# Substitutions in a minibinder against a ribbon-helix-helix domain-containing protein

Target, a ribbon-helix-helix domain-containing protein from Alphaproteobacteria: MPANAPAVVPPGRNGGGSTVIKRSVRIAGHPTSVSLEDVFWDALRSIAATRSLSINAMVSEIDSARSHTAGGNLSSAVRVYILEWFRCRAVVPPPSPDAPAS

Starting design, an 81-residue minibinder: SPEAEAEFHRQKDKALANILRAILKARRDVASGKVSGNEGHEQIRRDFERILAEAPPDVGADLQGTVDEFLRRAKAQIAAE

Folding the sequences together gives this model.
């Protein structure tokens, strides 16, 4: 298990003491900040690739729907979306021609 | 209090990240053939129970419905296969 080394961040700056990664995403012409842990960013990239969408397009879709789900916290809505995506697919094995474990 | 609410959300985000890690591990193990789909589902169920039990009680209660629906839908998808 690769323990992704947490960036050793000096404590006591303006931000919260979280290891989450903040990125700017453009939604409906507005730059918006989204803060997610590495595992959520990796999952979001994977889903976007599967759907042939950019990350901006995916987050825009989630934002459009979030008036129902998130109540104003886009990062939380993105986490829920990612979990729901894998919930429907986590136990369906892909057809594998020969899954030799090495 | 604002401090308690911020701590609740911090703990909830931590639990959600651990839930996602468990999902990705099980998918990998199923896809590689190390476990069957049913074994992967049971693996996730056990991991979710542990994650919610280790979380603060309010966080565990808040996420229980999400976890239960996740497991119900995943089991239904296996049965349809």
């Amino acid at each position: 298990m690769p323990a992704n080394a947490p960036a050793v961040v000096p404590p006591g700056r303006n931000g919260g003491g979280s290891t989450v990664i903040k990125r700017s995403v453009r939604i409906a012409g507005h730059p918006t900040s989204v803060s997610l842990e590495d595992v959520f960013w990796d999952a979001l990239r994977s889903i976007a690739a599967t759907r042939s969408l950019s990350i901006n397009a995916m987050v825009s879709e989630i934002d459009s729907a979030r008036s129902h789900t998130a109540g104003g916290n886009l990062s939380s809505a993105v986490r829920v979306y990612i979990l729901e995506w894998f919930r429907c697919r986590a136990v369906v094995p892909p057809p594998s021609p020969d899954a030799p474990a090495s | 209090s604002p401090e308690a609410e911020a701590e609740f959300h911090r703990q909830k985000d931590k639990a959600l990240a651990n839930i996602l890690r468990a999902i990705l591990k099980a998918r990998r193990d199923v896809a590689s053939g190390k476990v069957s789909g049913n074994e992967g589902h049971e693996q996730i169920r056990r991991d979710f129970e542990r994650i919610l039990a280790e979380a603060p009680p309010d966080v565990g209660a808040d996420l229980q419905g999400t976890v239960d629906e996740f497991l119900r839908r995943a089991k239904a998808q296996i049965a349809a296969e």

The site centres on a hydrophobic patch formed by target V39, F40, I82, L83 and F86, with the charged E37, R79 and R87 around it. Binder helix 1 lies across the patch, and helix 3 meets target F86, R87 and C88.

All structures and effects here come from computational prediction, with nothing measured in the lab. Each round makes one substitution in the current lead, initially the starting design, and is judged against that lead.

## Round 1: A4E

A4E is predicted to be neutral. Binder position 4 lies early in helix 1, where neither alanine nor glutamate keeps a consistent contact with the target. The starting design remains the current lead.

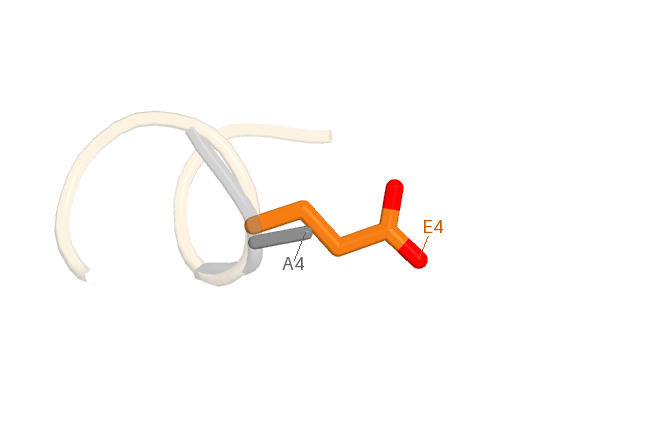
Binder A4E, with the old side chain gray and the new one orange; target residues, blue in close-ups, are too distant to appear here. These views use one predicted model apiece and draw its polar contacts as dashes; only those that persist from model to model count as bonds in the text.

## Round 2: A17Q

A17Q underperforms in silico and is dropped. Binder A17, in helix 1, rests against target E37 and F40, whereas the glutamine variant has no reliably modelled placement. A space that suits a methyl group may be too tight for a longer side chain.

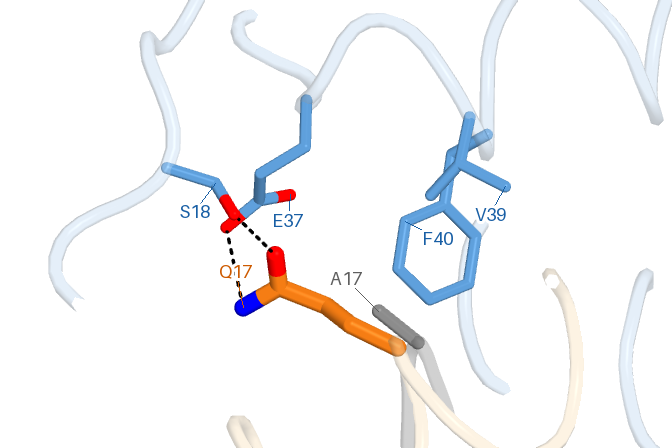
Binder A17Q with target S18, E37, V39 and F40.

## Round 3: A17Y

A17Y is predicted to be deleterious, so alanine stays. With tyrosine replacing the small residue beside target E37 and F40, the binding arrangement again becomes uncertain. An amide and an aromatic ring both fare poorly, which suggests that size is the shared problem.

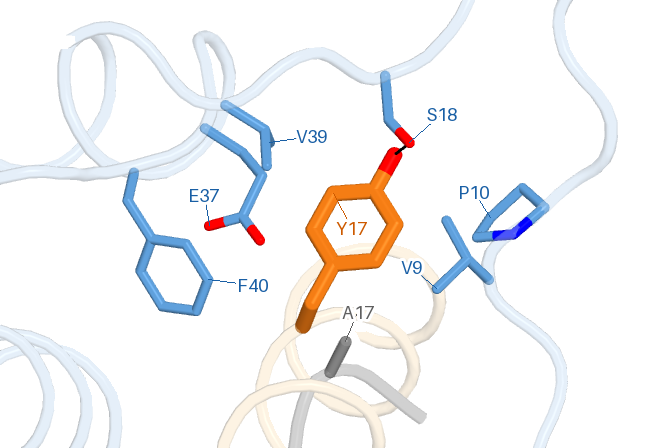
Binder A17Y with target V9, P10, S18, E37, V39 and F40.

## Round 4: V30W

V30W performs about as well as the current lead in silico and is not kept. Binder V30, late in helix 1, has no persistent partner, while tryptophan reaches target V91 and V92. This added hydrophobic contact at the edge of the site brings no evident benefit.

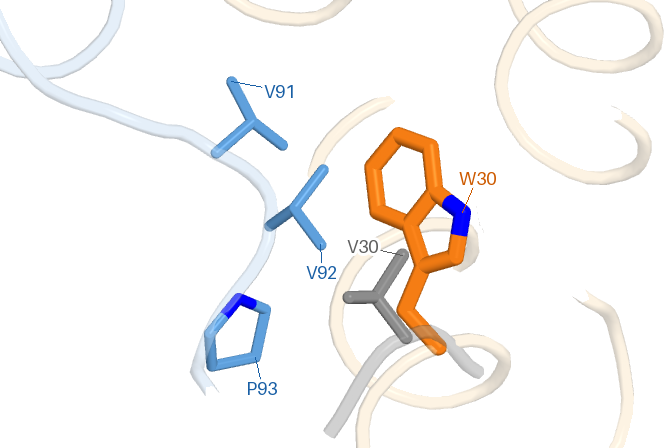
Binder V30W with target V91, V92 and P93.

## Round 5: E69S

E69S outperforms the current lead in silico and is carried forward. In binder helix 3, glutamate and serine both only graze target R87. Elsewhere, binder D13 now sits near target E37, a pairing of negative charges that would not be expected to help. The contacts do not explain the gain.

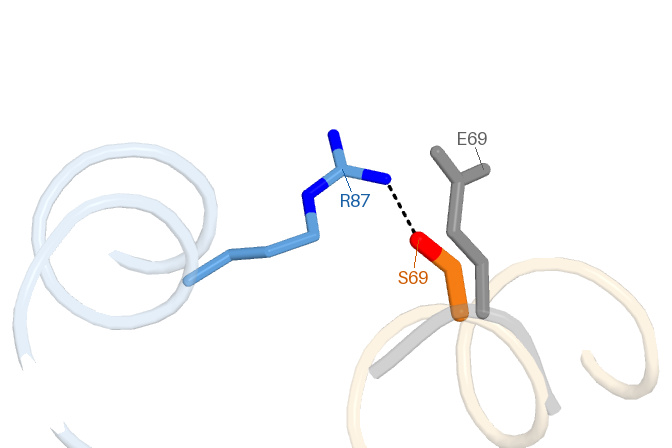
Binder E69S with target R87.

## Round 6: D13N

D13N is predicted to be beneficial, and the current lead becomes D13N/E69S. Binder D13, in helix 1, forms a salt bridge with target R79 but also lies near the acidic target E37. Asparagine keeps a similar shape against R79 without the charge. Relief of the repulsion plausibly outweighs the lost salt bridge.

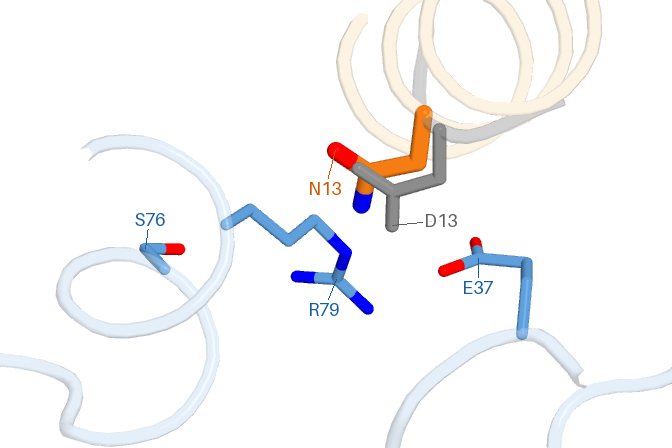
Binder D13N with target E37, S76 and R79.

## Round 7: L20S

L20S underperforms by a wide margin in silico and is discarded. Binder L20 extends from helix 1 into the middle of the patch, meeting target V39, F40, I82, L83 and F86. With serine, no dependable arrangement of the complex emerges. A short polar side chain probably leaves this hydrophobic centre unfilled.

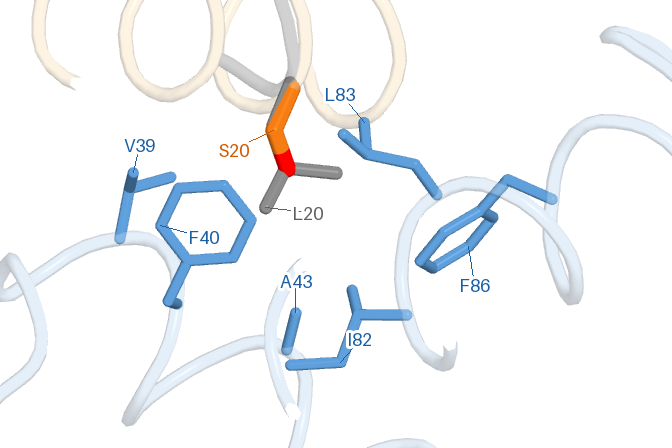
Binder L20S, overlaid on the earlier pose, with target V39, F40, A43, I82, L83 and F86.

## Round 8: F70D

F70D is predicted to be strongly deleterious, so phenylalanine is retained. Binder F70, in helix 3, lies against target F86 and R87. Aspartate forms a salt bridge with R87, but it loses F86 and comes near the negatively charged target E84, and the binder shifts. The new ion pair appears to be a poor exchange for aromatic packing.

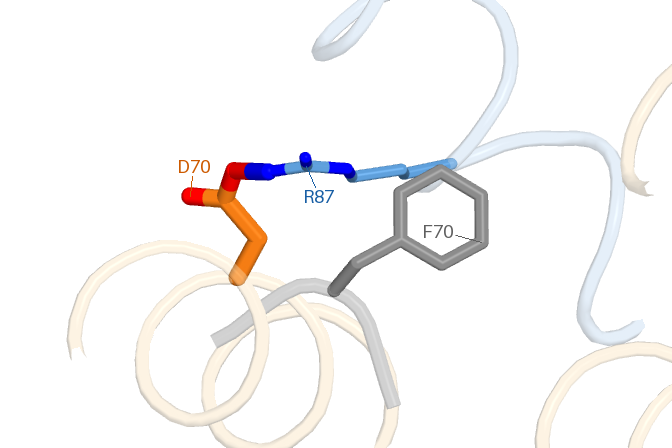
Binder F70D with target R87.

## Round 9: A17W

In silico, A17W underperforms severely and is set aside. Binder A17 touches target E37 in the current lead, but tryptophan meets target L83, F86 and R87 in a different binding arrangement. As with glutamine and tyrosine, the likely cause is a lack of room in the original fit.

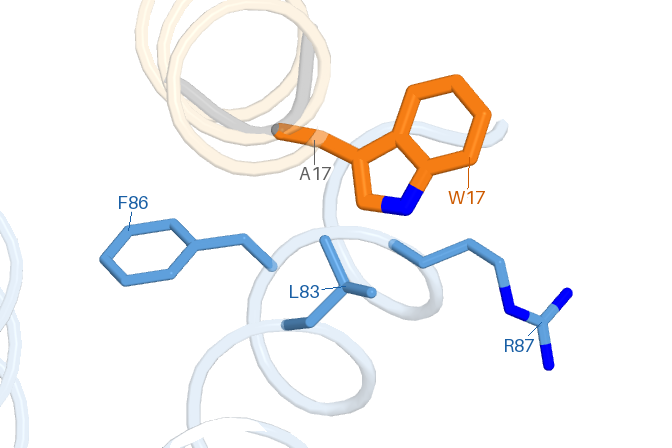
Binder A17W with target L83, F86 and R87.

## Round 10: F70W

The predicted effect of F70W is neutral, and the current lead stands. Tryptophan keeps the contact with target R87 and trades F86 for L83, including a hydrogen bond to the L83 backbone. Among other adjustments, binder L16 loses target L83, while binder N13 gains a hydrogen bond to target R79. Set beside F70D, this suggests that either large aromatic side chain can serve here.

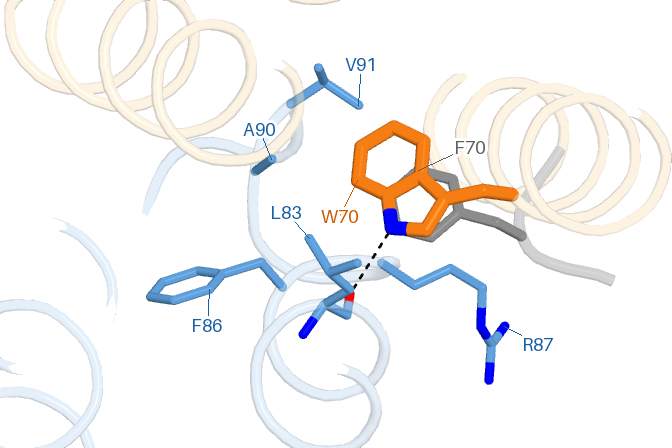
Binder F70W with target L83, F86, R87, A90 and V91.

## Round 11: R73S

R73S outperforms in silico, making D13N/E69S/R73S the current lead. Binder R73, in helix 3, leans on target R87 and brings two positive charges together. Serine stays in contact with R87 and forms a hydrogen bond with it. Replacing repulsion with a small polar partner probably accounts for the improvement.

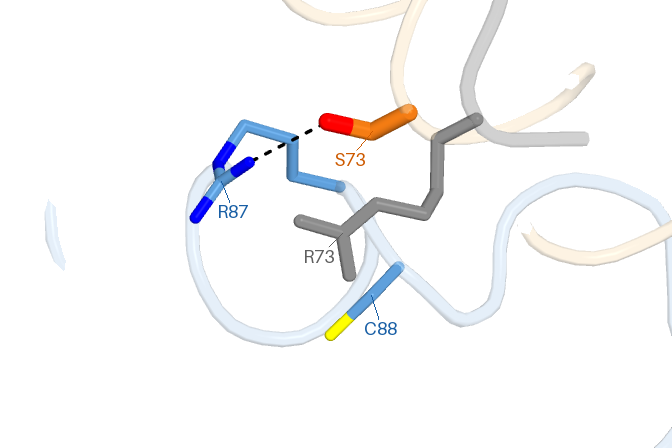
Binder R73S with target R87 and C88.

## Round 12: V30S

V30S is predicted to make little difference and is not adopted. In the current lead, binder V30 touches target P93, whereas serine only brushes target V92. Nearby contacts rearrange, with binder R27 exchanging target A90 for V91. Since both tryptophan and serine are tolerated, position 30 seems to contribute little.

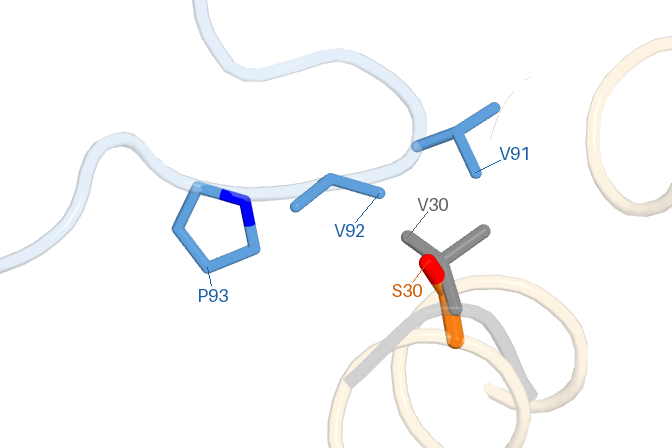
Binder V30S with target V91, V92 and P93.

## Round 13: A26F

A26F is predicted to be beneficial and joins the current lead. Binder A26, in helix 1, scarcely reaches target V91, while phenylalanine settles against both A90 and V91 in that loop. Binder R27 and A31 also gain contact with target V92, and binder F70 trades target L83 for A90. Better coverage of the loop appears to outweigh the losses, which include a hydrogen bond between binder S73 and target R87.

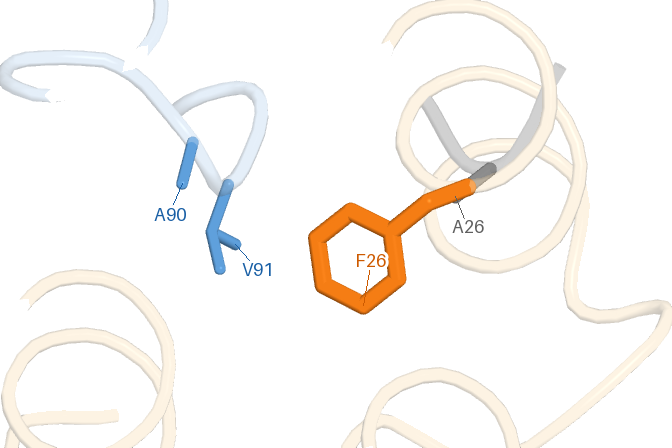
Binder A26F with target A90 and V91.

## Round 14: Q77W

Q77W underperforms the current lead in silico, so glutamine stays. Binder Q77, in helix 3, hydrogen-bonds to the backbone of target R87, A90 and V91. Tryptophan lies against target A90, V91 and V92 but makes none of those bonds, and binder F26, R27 and A31 each lose some contact with the loop. The amide, able to both donate and accept hydrogen bonds, probably suits this backbone better than a bulky ring.

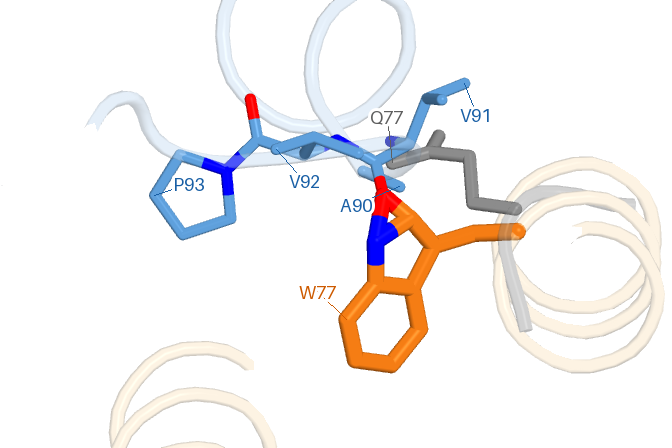
Binder Q77W with target A90, V91, V92 and P93.

## Round 15: E81Q

E81Q comes out level with the current lead in silico and is not carried forward. The binder's last residue rests on target V91 as either glutamate or glutamine, so its side-chain charge seems unimportant to this contact.

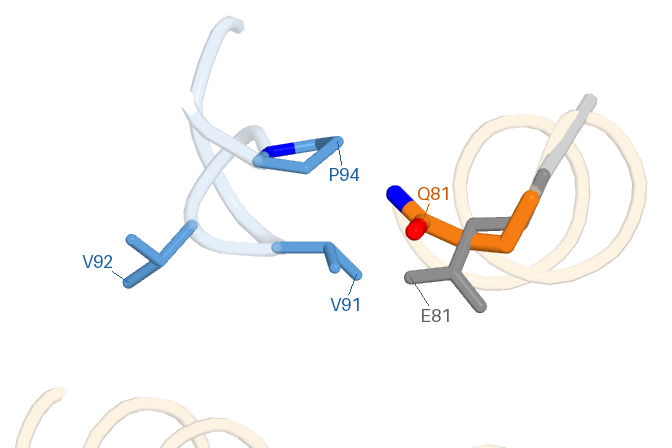
Binder E81Q with target V91, V92 and P94.

## Round 16: L20W

L20W is predicted to be highly deleterious, and leucine is kept. Tryptophan retains all of leucine's partners, adds target A43 and hydrogen-bonds to the backbone of target V39. Around it, however, binder L16, R21 and I23 lose their packing against target F40, V39 and F86, respectively, while binder K12 and N13 gain contact with target S76. The larger ring may lever neighbouring residues off the patch, spoiling the overall fit despite its own added contacts.

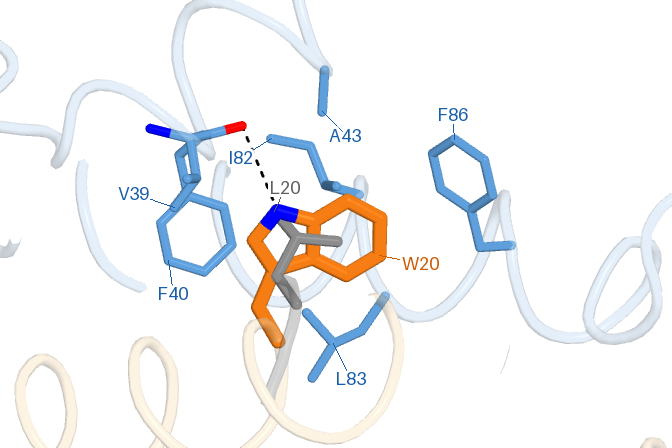
Binder L20W with target V39, F40, A43, I82, L83 and F86.

## Round 17: H9Q

No appreciable effect is predicted for H9Q, which leaves the current lead unchanged. Binder H9, in helix 1, has no stable contact, and glutamine only skims target S76. The position appears peripheral.

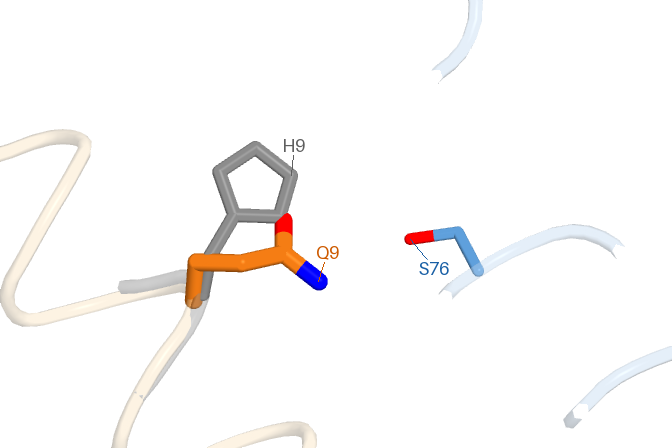
Binder H9Q with target S76.

## Round 18: L24I

L24I is neutral in silico and is not retained. Binder L24, in helix 1, sits against target F86, whereas isoleucine makes only a glancing contact with target V39. Other binder residues around F86 may make up for the change.

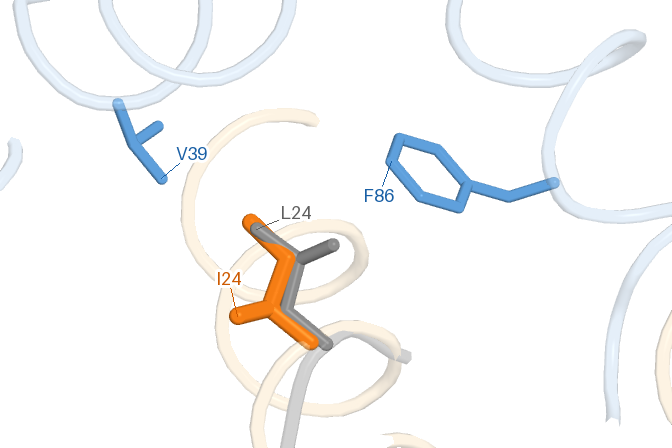
Binder L24I with target V39 and F86.

## Final design: D13N/A26F/E69S/R73S

The best design of the series carries D13N/A26F/E69S/R73S. It far outperforms the starting design in silico, and its interface is predicted with confidence.

Final sequence: SPEAEAEFHRQKNKALANILRAILKFRRDVASGKVSGNEGHEQIRRDFERILAEAPPDVGADLQGTVDSFLRSAKAQIAAE

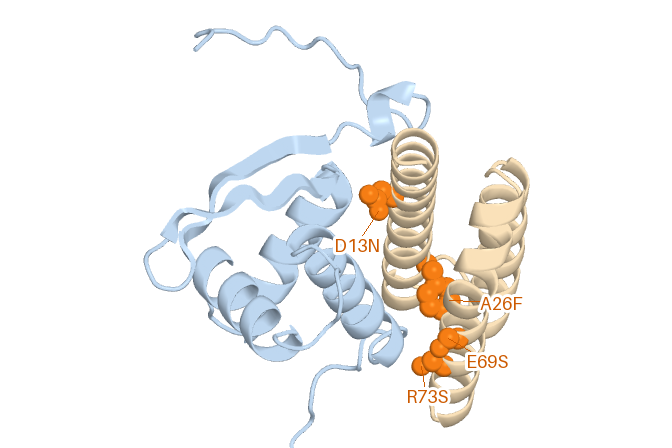
The whole final complex, with the target pale blue, the binder pale orange and the side chains that differ from the start shown as orange spheres.

## What this target wants from a binder

The predictions favor a closely fitted hydrophobic centre. Binder L20 sits among target V39, F40, I82, L83 and F86, flanked by binder L16, I23 and L24. Leucine does far better at position 20 than either serine or tryptophan, while alanine at position 17 beats every larger residue tried. On helix 3, position 70 favors an aromatic ring, phenylalanine or tryptophan, over aspartate.

At the charged rim, the predictions favor neutral polar side chains: asparagine at binder position 13, near target E37 and R79, and serine at binder position 73, beside target R87. Serine is also preferred at binder position 69, for unclear reasons. Along the target loop, they favor phenylalanine at binder position 26 to cover target A90 and V91, and glutamine at binder position 77 to hydrogen-bond to the backbone.

Binder positions 4, 9, 24, 30 and 81 tolerate the substitutions tried. The changes to avoid, as modelled, are added bulk at 17 or 20, small polar or acidic residues in place of L20 or F70, like charges facing target E37 or R87, and giving up the backbone hydrogen bonds of binder Q77 for more hydrophobic contact.